Researcher: The target is an Enterocloster protein with an iron hydrogenase large subunit C-terminal domain. Its site spans helices and neighbouring loops, and the binder is a nanobody, numbered sequentially.

Target: MKYIWINPVAENMYTREALGCFLKKHGLIQVRCNKDWGVVVKEKYKAQVGAGPDTVADMRCPVAGRMAADYLYRQGEHGSGEPIRGKQGPSLVIPDIEPILIHCAREISGRRDLCDGQKLITTPCQALADAGNALKLKDTRFLTWNGLLQELGDTVEGTCAEYSVQAGVKTCLKSSPIPPGFFENLGIDTVSLTGEENIREYFEGKSWKQVRLVEMLCCHMGCHNGDGVTTDEKKV

Starting binder: QVQLVETGGGLVQPGGSLRLSCTASGFFVIYSFMTWYRQAPGKQRELVAVILSDGSTTNYTDSVRGRFTISRDNTKNMVYLQMNSLKPEDTAVYYCNVNYSSSWGQGTQVTVSS

Folding the sequences together gives this model.
């Protein structure tokens, strides 16, 4: 048996019928989580913010999370290994909260009703696939959506709208089905950033000290522009 | 949560060598900077070495520079501390850490004596 959990970006690139036909053609059984991991992750961030005065970095994007960690190392006082608190305002906290996609993958990997087969987890970017595979979850493999298409030597039938991300790179979605603003309506003083350069400039400007939560997605405007769901127009 | 397991400690004579290992289980380990700390009896925990997620950017406290080498293998979620030319003052419990977090393993005892 081959089970597949499809990331929301890829799932929204196609009609339900076109995607369904593609999955049937390749013997892939689509599975969904029983638990709403988006709500669980949101509550974990609420709890982290409520645990102290520090500014919390959003770790849902592994590349943005690395940028925050690298910034923390370069900017912070390293004393006895405790965060610096109470000197000149709040510290930056790098919480141990896994992305929604990873929570989903852990459920799928551990489900007894799926124990008779391999589980495929598709991702919008290579960074998530690499980090997921590093977990070595039982009978579970992560790959980008484009990586799946390449491995199968096929495409999903149907017209994908084409929008430019940057020169020679296109996406099928104008906006992300998981947009920036994941933390809105939680009553938390939050800034929302997309794009690596915007994130870097924000940390260098130290405006993070003025908010309680920094939401970050490394891809411009969101994960729908990740390298695992965009196409390279460049002719070879 | 990140779980940290330190191993490789032991009793060694002055001038000897040990290699410490840290298994850091967690999604963010490959994107995190990792540190080694040590705590001698009656003293505060002190920074020993740092390695960034790139696996090549390192730093050391002055008392160990040139004798200790931090390294990592992201494919195995492992961080290492090669300790050479060990001195009695290196005697301590050694701990690894991720991103300066408040989560700690049990540590591994290193004892340098004749």
């Amino acid at each position: 048996m081959k089970y597949i959990w499809i990331n929301p970006v890829a799932e929204n690139m196609y009609t339900r019928e076109a995607l369904g036909c593609f999955l049937k053609k390749h013997g892939l059984i689509q599975v969904r989580c029983n638990k709403d991991w988006g709500v669980v992750v949101k509550e974990k961030y609420k709890a982290q913010v409520g645990a102290g005065p520090d500014t919390v970095a959003d770790m849902r994007c592994p590349v943005a999370g690395r940028m925050a960690a690298d910034y923390l190392y370069r900017q912070g006082e390293h004393g006895s290994g405790e965060p610096i608190r109470g000197k000149q305002g709040p510290s930056l906290v790098i919480p141990d909260i896994e992305p929604i996609l990873i929570h989903c993958a852990r459920e799928i990997s551990g489900r007894r009703d799926l124990c008779d087969g391999q589980k495929l987890i598709t991702t919008p970017c290579q960074a998530l696939a690499d980090a997921g595979n590093a977990l070595k979850l039982k009978d579970t493999r992560f790959l980008t959506w484009n990586g799946l298409l390449q491995e199968l030597g096929d495409t999903v039938e149907g017209t994908c709208a084409e929008y430019s991300v940057q020169a020679g790179v296109k996406t099928c979605l104008k906006s992300s089905p998981i947009p920036p603003g994941f933390f809105e309506n939680l009553g938390i003083d939050t800034v929302s950033l997309t794009g690596e350069e915007n994130i870097r400039e924000y940390f260098e400007g130290k405006s993070w000290k003025q908010v309680r939560l920094v939401e970050m997605l490394c891809c411009h405007m969101g994960c729908h522009n990740g390298d695992g769901v965009t196409t390279d127009e460049k002719k070879v | 949560q990140v779980q940290l397991v330190e191993t490789g400690g032991g009793l060694v004579q002055p001038g000897g060598s040990l290699r410490l290992s840290c298994t850091a289980s967690g999604f963010f380990v490959i994107y995190s900077f990792m540190t080694w700390y040590r705590q001698a009896p009656g003293k505060q925990r002190e920074l020993v070495a740092v390695i960034l997620s790139d696996g090549s950017t390192t730093n050391y406290t002055d008392s160990v520079r040139g004798r200790f080498t931090i390294s990592r293998d992201n494919t195995k979620n492992m961080v290492y501390l090669q300790m050479n030319s060990l001195k009695p003052e290196d005697t301590a419990v050694y701990y690894c850490n991720v991103n300066y977090s408040s989560s700690w393993g049990q540590g591994t005892q290193v004892t340098v004596s004749s």

Modeller: All structures and outcomes here are computed, not measured in a lab.

Researcher: In CDR1, G26 grazes target L135 and I30 rests on A131. How does binding shift with G26Y and I30L?

Modeller: Upward, by prediction, making this the baseline. Y26 packs on target D96, while L30 only brushes A134 and binder Y31 leaves A131. The added ring surface may help, though neither mutation is isolated.

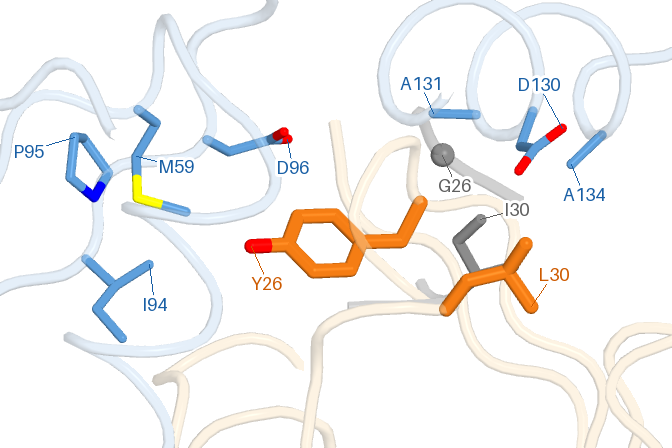
G26Y and I30L near target D96, A131 and A134, with old side chains gray, new ones orange and target residues blue. In every panel, a dashed line is a polar contact in that particular model; a bond that most other predictions lack is treated as absent in the text.

Researcher: F27 nestles among target E98, P99, I102, A131 and L135; CDR3's N99 touches I94. What do F27M and N99I do to affinity?

Modeller: They sharply reduce predicted affinity. No reliable pose emerges. Flexible methionine may fill that largely nonpolar pocket less well than a ring, but N99I could also be responsible.

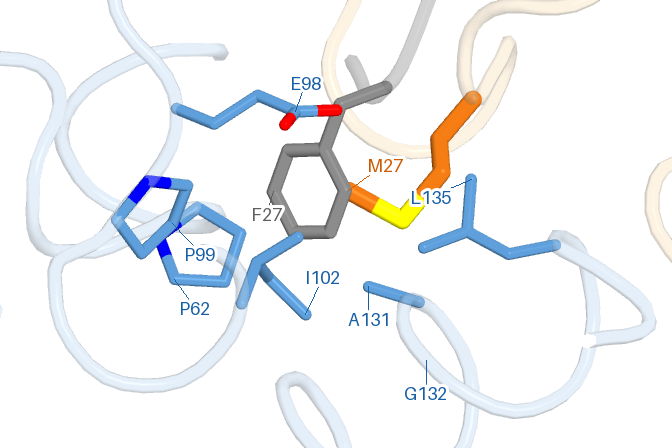
F27M with target P99, I102 and L135.

Researcher: Besides F27's pocket contacts, F33 covers target A69, L72 and Y73, L30 brushes A134, and N59 grazes Y73 and H78. Do F27I, L30I, F33N and N59E reduce affinity?

Modeller: Yes, predicted affinity plunges. Placement is again uncertain. Losing the ring at 27 is one suspect among four.

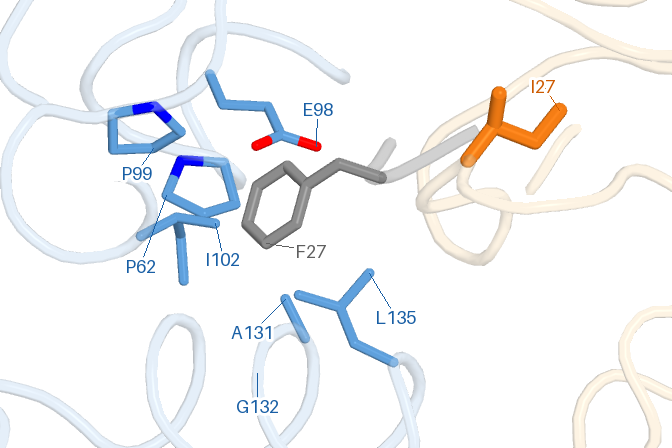
F27I overlaid on the earlier pose, with target P99, I102 and L135.

Researcher: L52 and Y100 join F33 on target Y73, Y100 also meets L72, and N99 touches I94. Do F33M, L52M, N99L and Y100F favour binding or disfavour it?

Modeller: They strongly disfavour it in the model. The binder shifts: M33 loses target L72, M52 leaves Y73, and L99 trades I94 for Y73, while F100 keeps its contacts. Changing several neighbours together may unsettle packing on this helix.

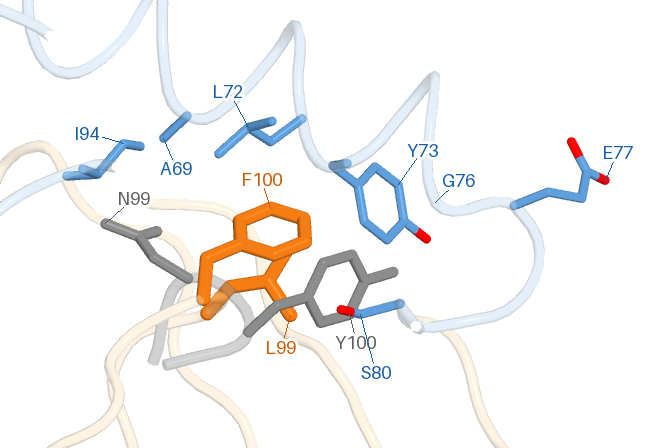
Y100F and N99L with target L72, Y73 and I94.

Researcher: F28 lies on target M59, I97, E98 and P99, beside F27's pocket; N99 and Y100 cover I94, L72 and Y73. How does binding shift with F27Y, F28L, N99L and Y100S?

Modeller: Far downward, by prediction. The pose moves, Y27 loses target L135, and L28 merely grazes M59. L99 adds A69, and S100 hydrogen-bonds to H78. A hydroxyl may suit the nonpolar pocket poorly, though blame is uncertain.

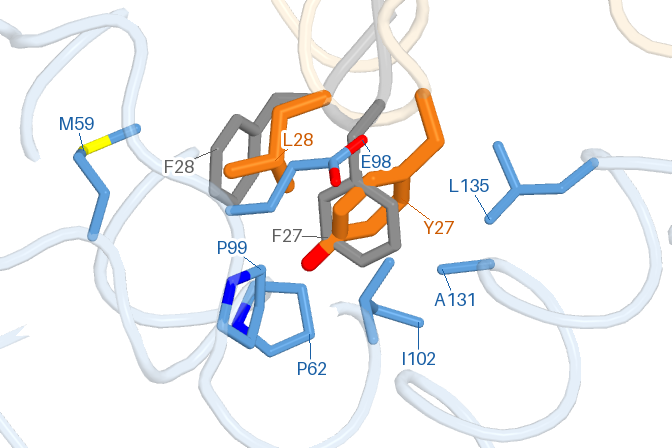
F27Y and F28L with target M59, P99 and L135.

Researcher: Y31 packs on target P62 and R66 and hydrogen-bonds to A127's backbone; L52 touches Y73. What do Y31R and L52I do?

Modeller: They greatly lower expected affinity. I52 keeps target Y73 and R31 keeps the packing, but the hydrogen bond disappears. That loss, plus positive charge beside target R66, plausibly hurts.

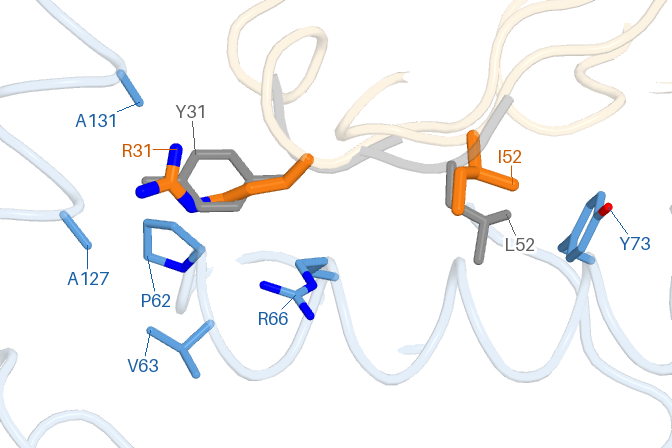
Y31R and L52I with target R66, Y73 and A127.

Researcher: Y26 touches target D96, V29 has no stable partner, Y31 bonds to A127, and F33 covers A69, L72 and Y73. Do Y26G, V29I, Y31F and F33Y reduce affinity?

Modeller: Yes, the predicted drop is large. G26 loses target D96, Y33 loses L72, and I29 remains unengaged. F31 still packs but lacks the hydroxyl to bond with A127, which may be the main cost.

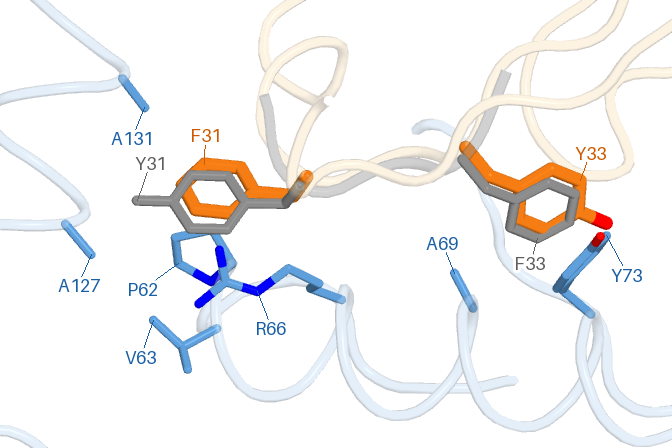
Y31F and F33Y with target R66, Y73 and A127.

Researcher: L30 brushes target A134, and S53 skims R66 and D70. Do L30Y and S53G favour binding?

Modeller: They heavily disfavour it in the prediction. Neither new residue holds a contact, but losing such light touches doesn't explain so large a fall.

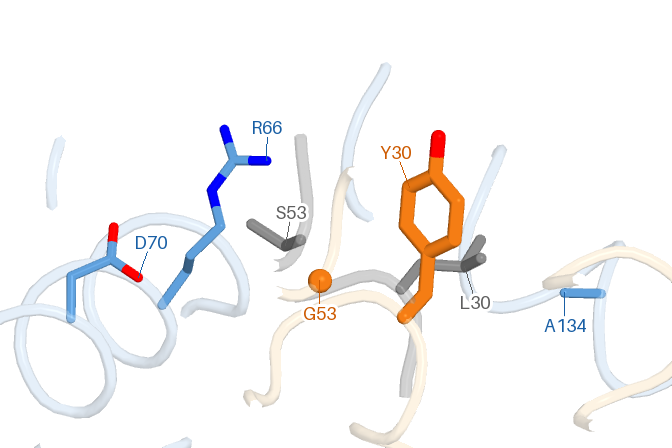
L30Y and S53G with target R66, D70 and A134.

Researcher: F28 spans target M59 and I97 through P99, and Y100 covers L72 and Y73. How does binding shift with just F28L and Y100S?

Modeller: Predicted binding stays about level, so the baseline stands. L28 packs on target M59 and P62, and S100 bonds to G81's backbone, perhaps compensating. This points to F27Y, N99L or both in the earlier mutant containing this pair.

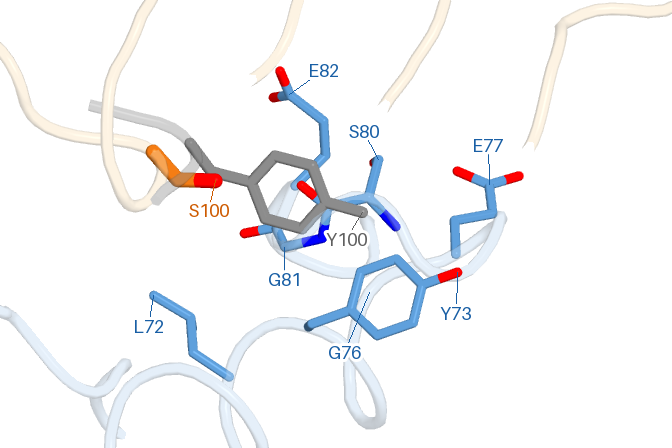
Y100S with target L72, Y73 and G81.

Researcher: With F27 in its pocket around target P99 and Y100 on L72 and Y73, what do F27W and Y100F do?

Modeller: They raise predicted affinity and join the baseline. W27 keeps target E98, P99 and A131, exchanging I102 and L135 for M59. F100 adds G81, while binder F28 moves onto P62 and G65. Broad, mostly nonpolar rings plausibly suit both patches, though credit can't be divided.

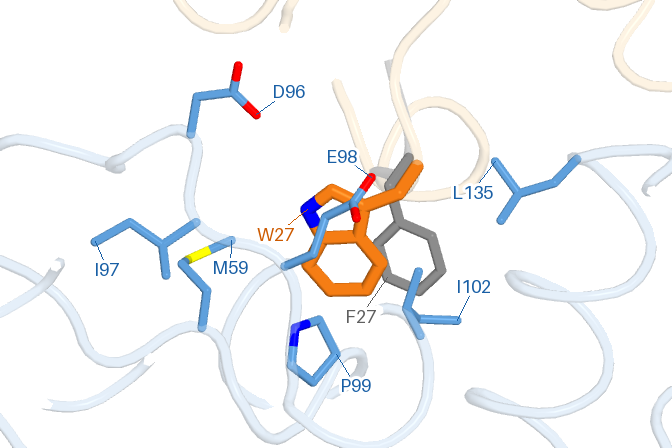
F27W with target M59, E98 and P99.

Researcher: F28 now touches target M59, P62 and G65; L30, D130 and A134; V50, Y73; and F100, L72, Y73 and G81. Do F28Y, L30F, V50R and F100T reduce affinity?

Modeller: Yes, modelled affinity falls. R50 bonds to target Y73's backbone, but Y28 keeps only M59, F30 moves to A131, and T100 scarcely reaches L72. Binder Y31 also loses its A127 bond, perhaps displaced by bulkier neighbours.

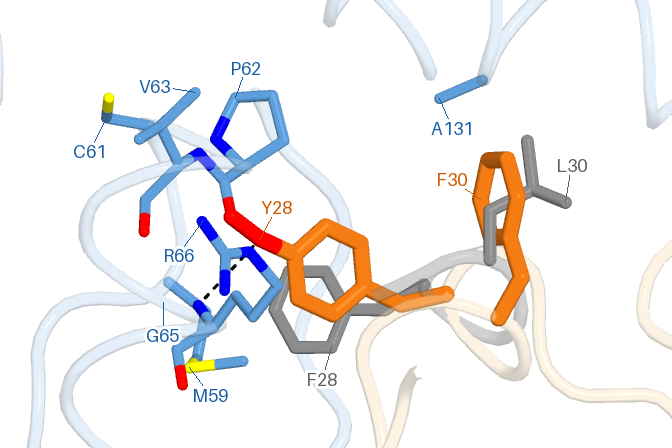
F28Y and L30F with target M59, P62 and A131.

Researcher: F28 has those same contacts, V50 and L52 press on target Y73, and N59 skims it. Do F28M, V50Y, L52T and N59T favour binding?

Modeller: They disfavour it, by prediction. M28 and T52 preserve their contacts, and Y50 and T59 add hydrogen bonds around target Y73 and E77, but binder F100 loses Y73. Exposed hydrogen bonds may gain little, since water competes for them.

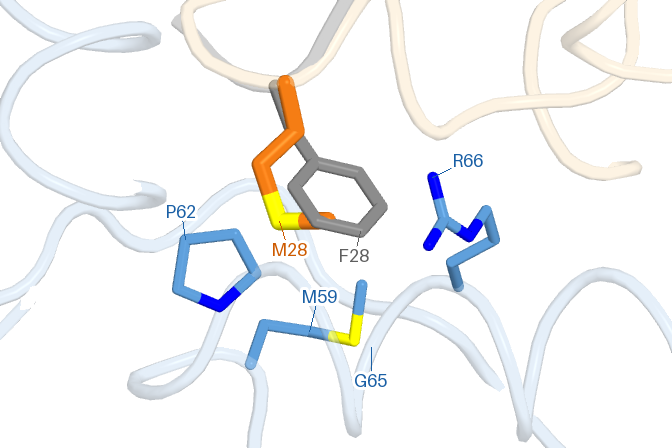
F28M with target M59, P62 and G65.

Researcher: F28 covers target M59, P62 and G65, F33 meets A69 and Y73, and V29 and S102 lack stable partners. How does binding shift with F28G, V29I, F33V and S102T?

Modeller: Upward in the model, giving a new baseline. The pose adjusts: G28 and I29 hold no contacts, V33 keeps target A69, and T102 grazes P83. Binder W27 gains P62 and N59 settles on Y73, while Y26 leaves D96. Removing two rings may let the others seat better.

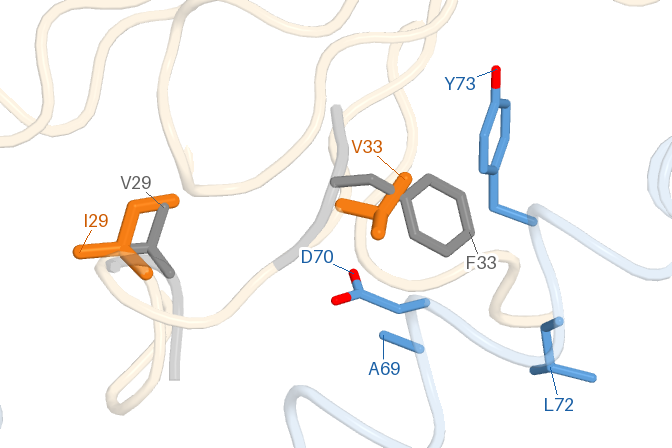
F33V and V29I with target A69, L72 and Y73.

Researcher: Y31 packs on target P62, R66, A127 and A131, retaining its hydrogen bond; S53 skims R66. What do Y31T and S53V do?

Modeller: They cut predicted affinity steeply. V53 packs on target R66, but T31 keeps only P62. Threonine is probably too short to reach A127.

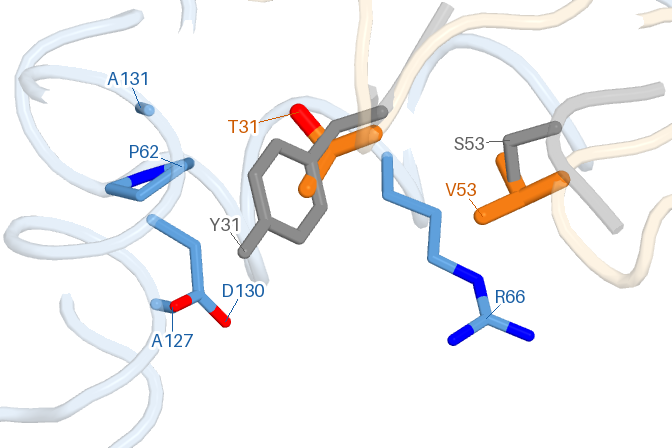
Y31T and S53V with target P62, R66 and A127.

Researcher: From the same baseline, with Y31 bonded to target A127 and T102 grazing P83, do Y31T and T102Y reduce affinity?

Modeller: Yes, expected affinity declines. T31 touches target P62 and R66 but again misses A127. Y102 hydrogen-bonds to target D54 and R85, which may partly offset that loss.

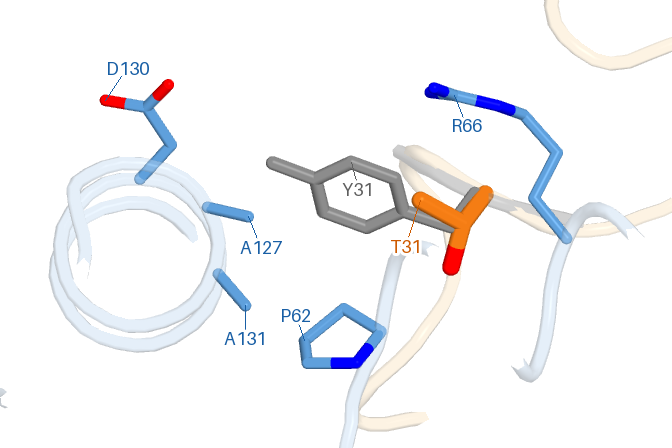
Y31T with target P62, R66 and A127.

Researcher: Which design comes out best?

Modeller: The one carrying G26Y, F27W, F28G, V29I, I30L, F33V, Y100F and S102T. Its interface is confidently modelled, and its predicted binding far exceeds the start's.

Final binder: QVQLVETGGGLVQPGGSLRLSCTASYWGILYSVMTWYRQAPGKQRELVAVILSDGSTTNYTDSVRGRFTISRDNTKNMVYLQMNSLKPEDTAVYYCNVNFSTSWGQGTQVTVSS

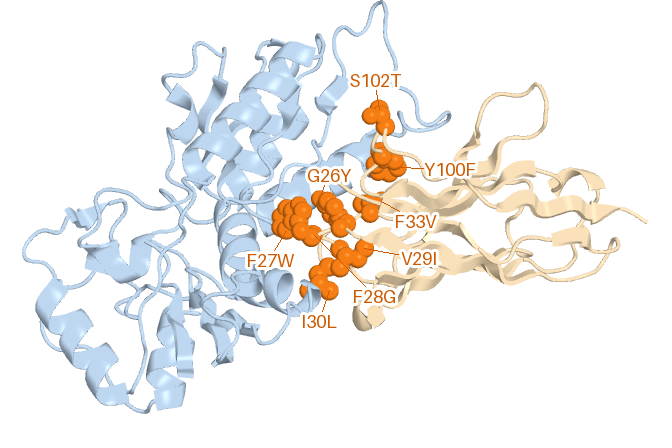
The final complex, target pale blue and binder pale orange, with changed side chains as orange spheres.

Researcher: What does this target want from a binder?

Modeller: The predictions favour tryptophan or phenylalanine at binder position 27, against target P99, I102 and A131, and tyrosine at 31, packing on P62 and R66 while bonding to A127's backbone. They also favour nonpolar V50, L52 and F100 around target Y73, with L30 by A134 and N99 on I94. Positions 28 and 33 can be small, at least in combination.

Avoid replacing Y31 or removing the ring at 27, and be wary of aromatics at 30 or aliphatic residues at 99. Each accompanies weaker predicted binding, though always alongside other mutations. Extra hydrogen bonds around CDR2 appear to be no substitute for that core fit.